# Minibinder edits against a SWIM-type domain-containing protein

The binder covered a surface of helices, strands and loops on a SWIM-type domain-containing protein from Bacteria candidate phyla. Nonpolar and aromatic side chains lay there among charged ones, many of them lysines.

Target sequence: MKTKARRDAKKDRQNTMADRIAEYVNSPRITHRLKIGRIISCRIQGNYGDYRTQIDMKDNKKITCTCPSDYWPCKHAFALAKTYEIAPETFVDFNDVIKNLKKKTKTGLLNIIRNMILRSSESLAALGIKGFEEETREEAEEDETVDKFD

Starting binder, 90 residues in three helices: QDFFDAFAENFEGAFEEMDEENEEEAEKLRQAYNKQNQEYNKSYKEIEEKAEKMEDEEDEEEEEKAYEKNFLERFRFMEEFFERFEELAQ

Modelled complex:
Amino acid sequence: MKTKARRDAKKDRQNTMADRIAEYVNSPRITHRLKIGRIISCRIQGNYGDYRTQIDMKDNKKITCTCPSDYWPCKHAFALAKTYEIAPETFVDFNDVIKNLKKKTKTGLLNIIRNMILRSSESLAALGIKGFEEETREEAEEDETVDKFD
Amino acid sequence: QDFFDAFAENFEGAFEEMDEENEEEAEKLRQAYNKQNQEYNKSYKEIEEKAEKMEDEEDEEEEEKAYEKNFLERFRFMEEFFERFEELAQ
């Protein structure tokens, strides 16, 4: 009884959703922690690549994660929510960023936009310029490996 | 499907499968969940009604904080509820 109960409890703790979520919560795997109004987002370094995870805290149907998990909501969404709950100060608050941007001149803002485009030309898609839409990392990796079938 | 609704659906089926030994404790958890769900929905409706009367940027930031607070309170409750439910199911 006591030995079985210990083994079962240890197995349950190792296999529970809470334990799986805890591996990610507020860890170095969760990067690019951003808050835009009621939306929180991040990148999570997972087992199959880099995932983009987002939660809308008002419209709870708008939860996304680019992980390949069939389970919904995935553990990455819970890890993001928990990370924000316990460590909100680690998130960049975009409202503060916007307040500082409002203080800049038109020329200053255009220069910032130019620098953003130089770092990632996919940013042009936000201006409605076609041909620069972002591809998923999984699609890019699949394209490289398509010609290397076993 | 809503973040919290999907979570709750997994537990409602499990409640029906619990044996009699845990029925009283499971019913207490079910009642606590239903009460908190009602509180969450009431708060959400109050925030929306207040937000319909708000028109400026300061009101918008206050609205965002209200939705955030309501979300986090429900999330914390769901975490505690999930842990208690798993203890009963073991």

All structures and effects on binding were computed, not measured. Each variant was built on and compared with the reference, meaning the best design up to that point. Every edit was in the binder.

## Y67L and R76Y

In helix 3, Y67 lay against target K58, and R76 formed a salt bridge with target E85. The variant was predicted to bind far worse and had no reliable placement on the target. Tyrosine cannot supply arginine's positive charge, a possible cause, though either edit could have been responsible.

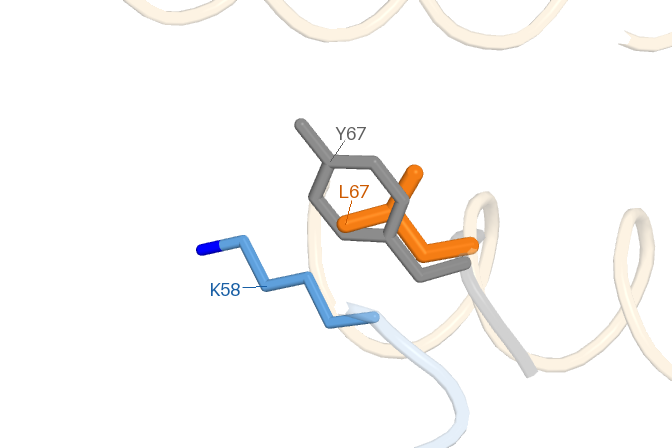
Y67L near target K58, with the old side chain gray, the new one orange and target residues blue. Here and below, any dashes link polar atoms that lie close in one sampled model; the description keeps to bonds found in a majority of the models.

## Y67P and F75V

Y67P removed the ring beside target K58, and F75V shrank a helix 3 residue touching target F78, A81 and K82. Together they were predicted to be harmless but brought no gain. Both new residues kept those partners as the binder shifted, and binder F7 reached target I21, P73 and K75. Neither ring appeared essential.

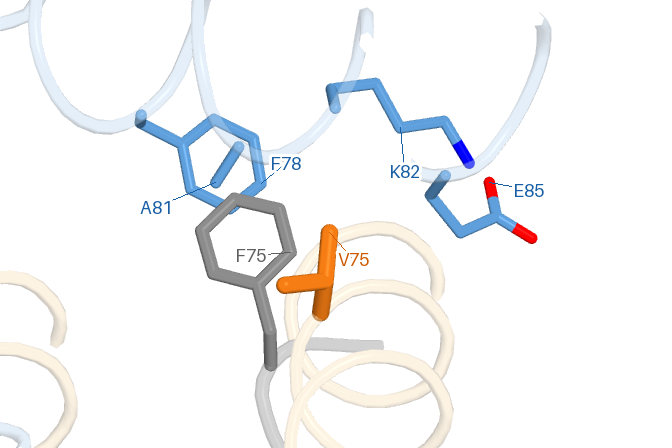
F75V with target F78, A81, K82 and E85.

## F75T and F82L

Binder F75 rested on target F78, A81 and K82, while binder F82, farther along helix 3, met target M17. The modelled interface improved, and this variant became the reference. T75 touched only target A81, and L82 reached target M17 and A18. Binder E86 gained a hydrogen bond to target T16. Smaller side chains may have let the helix settle more closely, although neither edit was tested alone.

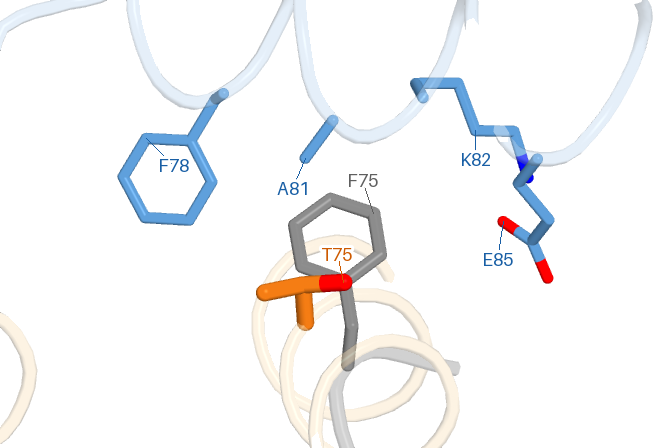
F75T with target F78, A81, K82 and E85.

## F3M and R74Q

In helix 1, F3 contacted target I63, W72, P73, A77 and F78 and shared a backbone hydrogen bond with target N60. R74, in helix 3, had no stable partner. The variant was expected to be a stronger binder, so both edits were carried forward. M3 kept the backbone bond and lay against target N60, I63, W72 and P73, while Q74 also lacked a partner. Flexible methionine may have fitted better, but removing a positive charge near a lysine-rich surface could also have helped.

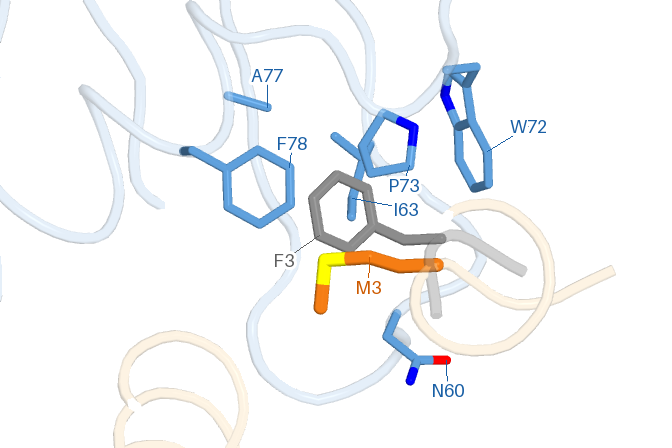
F3M with target N60, I63, W72, P73, A77 and F78.

## E68D and E79D

Both edits shortened helix 3 glutamates. E68 formed a salt bridge with target K35, touched target M57 and hydrogen-bonded to target Y84; E79 paired with target K82. The modelled interface deteriorated sharply. Both salt bridges survived, but D68 lost the other two partners, and binder M3 lost its backbone bond. Charge alone seemed insufficient without glutamate's reach.

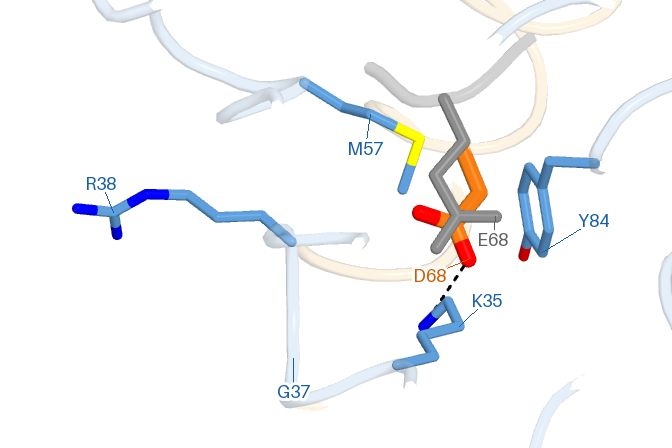
E68D with target K35, M57 and Y84.

## F11Q and E64D

F11, in helix 1, made no lasting target contact. E64, in helix 3, lay against target G37 and R38 and hydrogen-bonded to the latter's backbone. By the model, this variant was much less likely to bind. D64 retained only contact with target R38, Q11 found no partner, and binder M3 lost its backbone bond. Aspartate was perhaps too short, though losing F11 could also have disturbed the binder's own packing.

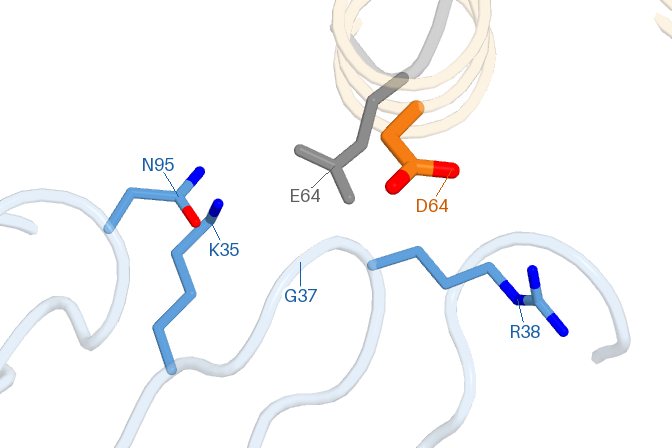
E64D with target K35, G37, R38 and N95.

## M3Q and L82M

Binder M3 touched target N60, I63, W72 and P73, and binder L82 touched target M17 and A18. Predicted binding was essentially unchanged, and the reference was retained. Q3 kept the backbone bond but traded target W72 and P73 for K61. M82 met target M17, I21, Y71 and F78. Both positions appeared to accept a flexible, uncharged side chain, unless a gain offset a loss.

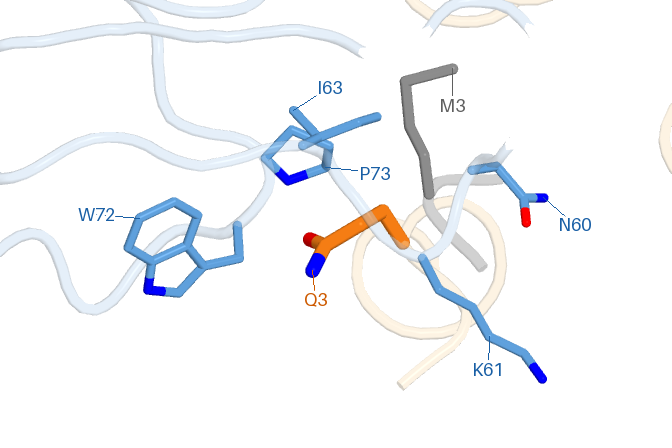
M3Q with target N60, K61, I63, W72 and P73.

## E68D and N70Q

The shortening of E68, which engaged target K35, M57 and Y84, was here paired with an edit at nearby N70, which had no regular target partner. The combination was predicted to be very harmful, and no trustworthy binding arrangement emerged. A second large decline with aspartate suggested that length mattered at position 68.

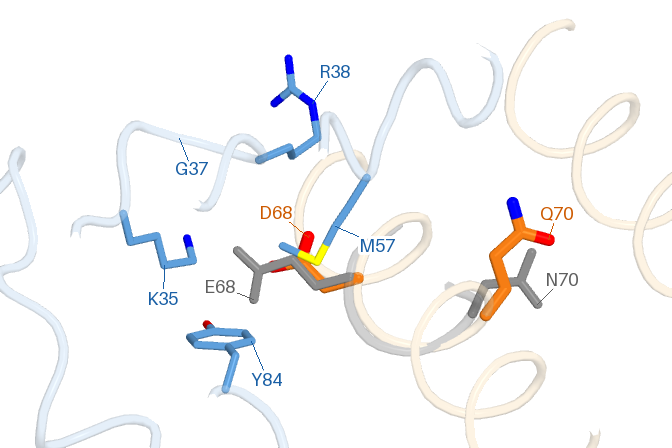
E68D and N70Q with target K35, M57 and Y84.

## N10D and E68M

N10, in helix 1, grazed target Y71 and W72, while E68 bridged to target K35 and contacted target M57 and Y84. A far weaker binder was expected, and its position on the target was uncertain. Methionine offers length without a carboxylate, so it probably could not replace the polar bonds. N10D may also have contributed.

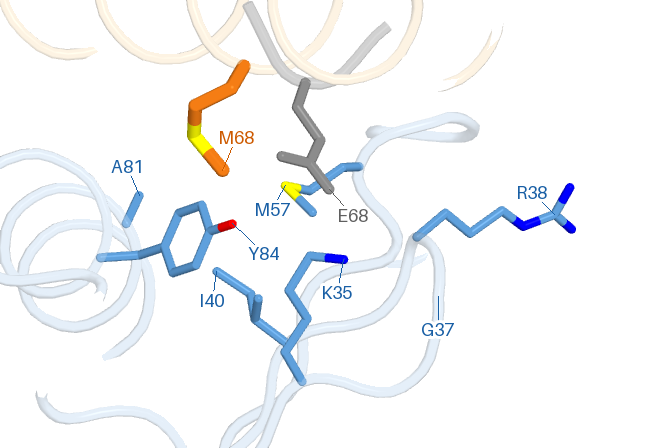
E68M with target K35, M57, A81 and Y84.

## N10Y and E64K

N10Y enlarged a residue at the fringe of target Y71 and W72, and E64K reversed the charge beside target G37 and R38. The model made binding much less likely. Y10 reached target M17 and P73, but K64 only brushed target G37. Lysine cannot accept a backbone hydrogen bond and may have been repelled by target K35 and R38.

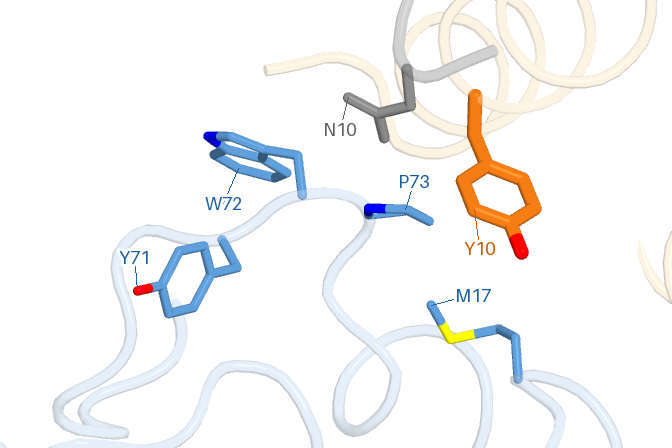
N10Y with target M17, Y71, W72 and P73.

## Y40L and L82R

Y40, in helix 2, lightly touched target N60, and binder L82 sat against target M17 and A18. The pair was predicted to bind much worse. L40 had no stable contact, R82 merely skimmed target M17, I21 and F78, and binder E86 lost its bond to target T16. A charged side chain probably suited this nonpolar patch poorly.

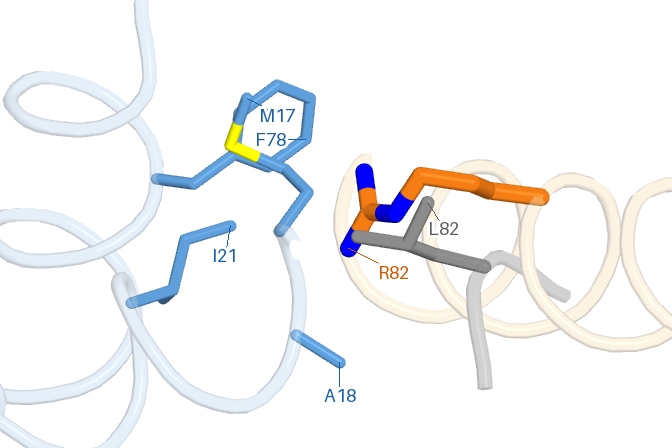
L82R with target M17, A18, I21 and F78.

## E17D and Y67D

Binder E17, in helix 1, had no consistent target contact, whereas Y67 lay along target K58. The modelled interface deteriorated greatly. D17 remained without a partner, and D67 still touched target K58 but formed no salt bridge. Binder M3 lost its backbone bond, and binder E64 left target G37. Since proline had been tolerated at position 67, loss of the ring did not readily explain the result.

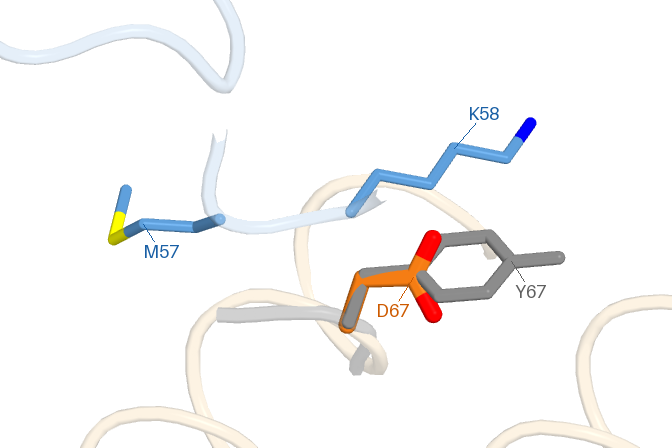
Y67D with target M57 and K58.

## A6E and E68L

A6, in helix 1, rested on target W72, and E68 joined target K35, M57 and Y84. These edits were predicted to be severely harmful, leaving no dependable model of the complex. Leucine could form neither of glutamate's polar bonds, consistent with the earlier declines at position 68, though a new charge beside target W72 may have added to the cost.

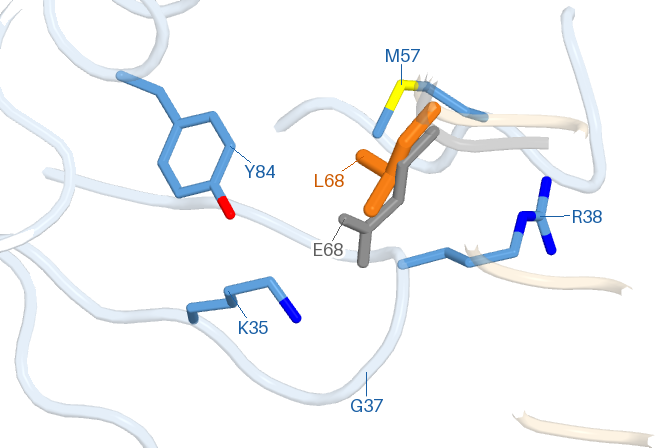
E68L with target K35, M57 and Y84.

## L72T and R76S

On successive turns of helix 3, binder L72 contacted target M57, Y84 and E85, and R76 formed a salt bridge with that same glutamate. The variant was expected to be a much weaker binder. T72 touched only target E85, to which S76 made a hydrogen bond. The small polar residues apparently replaced neither the nonpolar packing nor the charge pair.

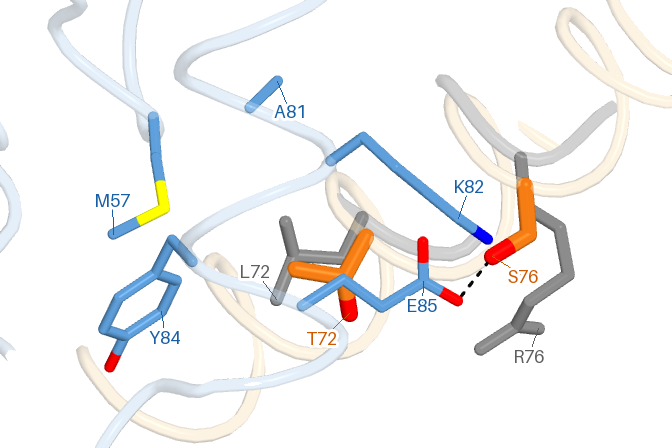
L72T and R76S with target M57, Y84 and E85.

## N10M and L82W

N10 had marginal contact with target Y71 and W72, and binder L82 met target M17 and A18. The variant was predicted to bind worse. M10 only grazed target W72, while binder W82 lay against target M17 and F78 but missed A18. A large, rigid ring may have fitted less well than leucine or methionine.

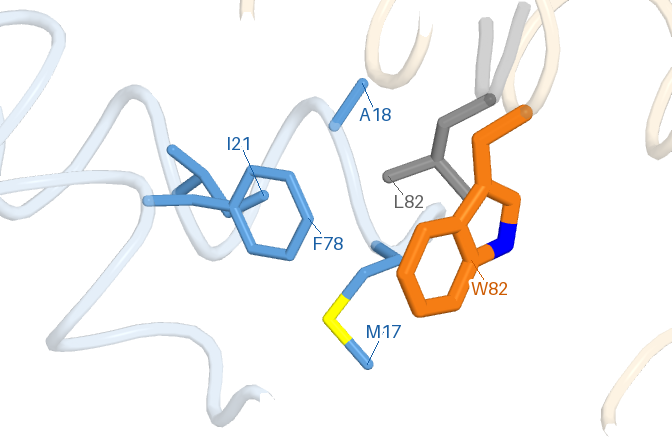
L82W with target M17, A18, I21 and F78.

## A6I and E64S

A6 touched target W72, and E64 lay against target G37 and R38, bonding to the arginine's backbone. By the model, this variant was less likely to bind. I6 kept its partner, but S64 lost the hydrogen bond and target G37. Like aspartate, serine probably lacked the reach.

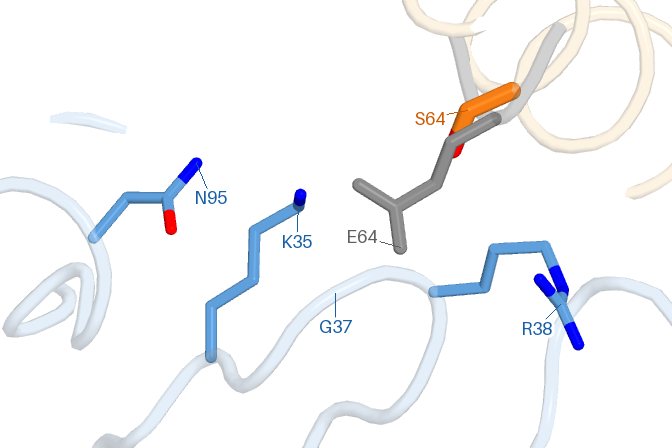
E64S with target K35, G37, R38 and N95.

## The final design

The best design carried F3M, R74Q, F75T and F82L. It was predicted to bind far better than the start, with a confidently modelled interface.

Final sequence: QDMFDAFAENFEGAFEEMDEENEEEAEKLRQAYNKQNQEYNKSYKEIEEKAEKMEDEEDEEEEEKAYEKNFLEQTRFMEEFLERFEELAQ

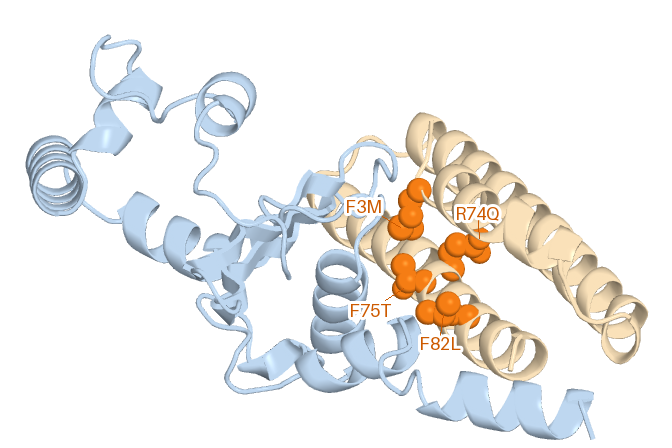
The final complex, with the target pale blue, the binder pale orange and the side chains that differ from the start as orange spheres.

## What the predictions favored

Helix 3 carried most of the interface, and the predictions favored long acidic side chains at two of its positions. Binder E68 engaged target K35, M57 and Y84, and binder E64 reached the backbone of target R38. Every variant replacing either fared worse, although each also carried a second edit.

Binder F71 and L72 supplied nonpolar packing around target M57, while binder R76 and E79 complemented target E85 and K82. The predictions favored a small residue at binder position 75, over target A81, and leucine or methionine at 82, against target M17. Helix 1 contributed a backbone bond to target N60 from position 3, where methionine or glutamine served, and helix 2 added a bond from Y44 to the backbone of target K58.

The predictions argued against shortening, neutralizing or reversing the glutamates at binder positions 64 and 68, placing small polar residues at both 72 and 76, and putting a positive charge or bulky ring at 82.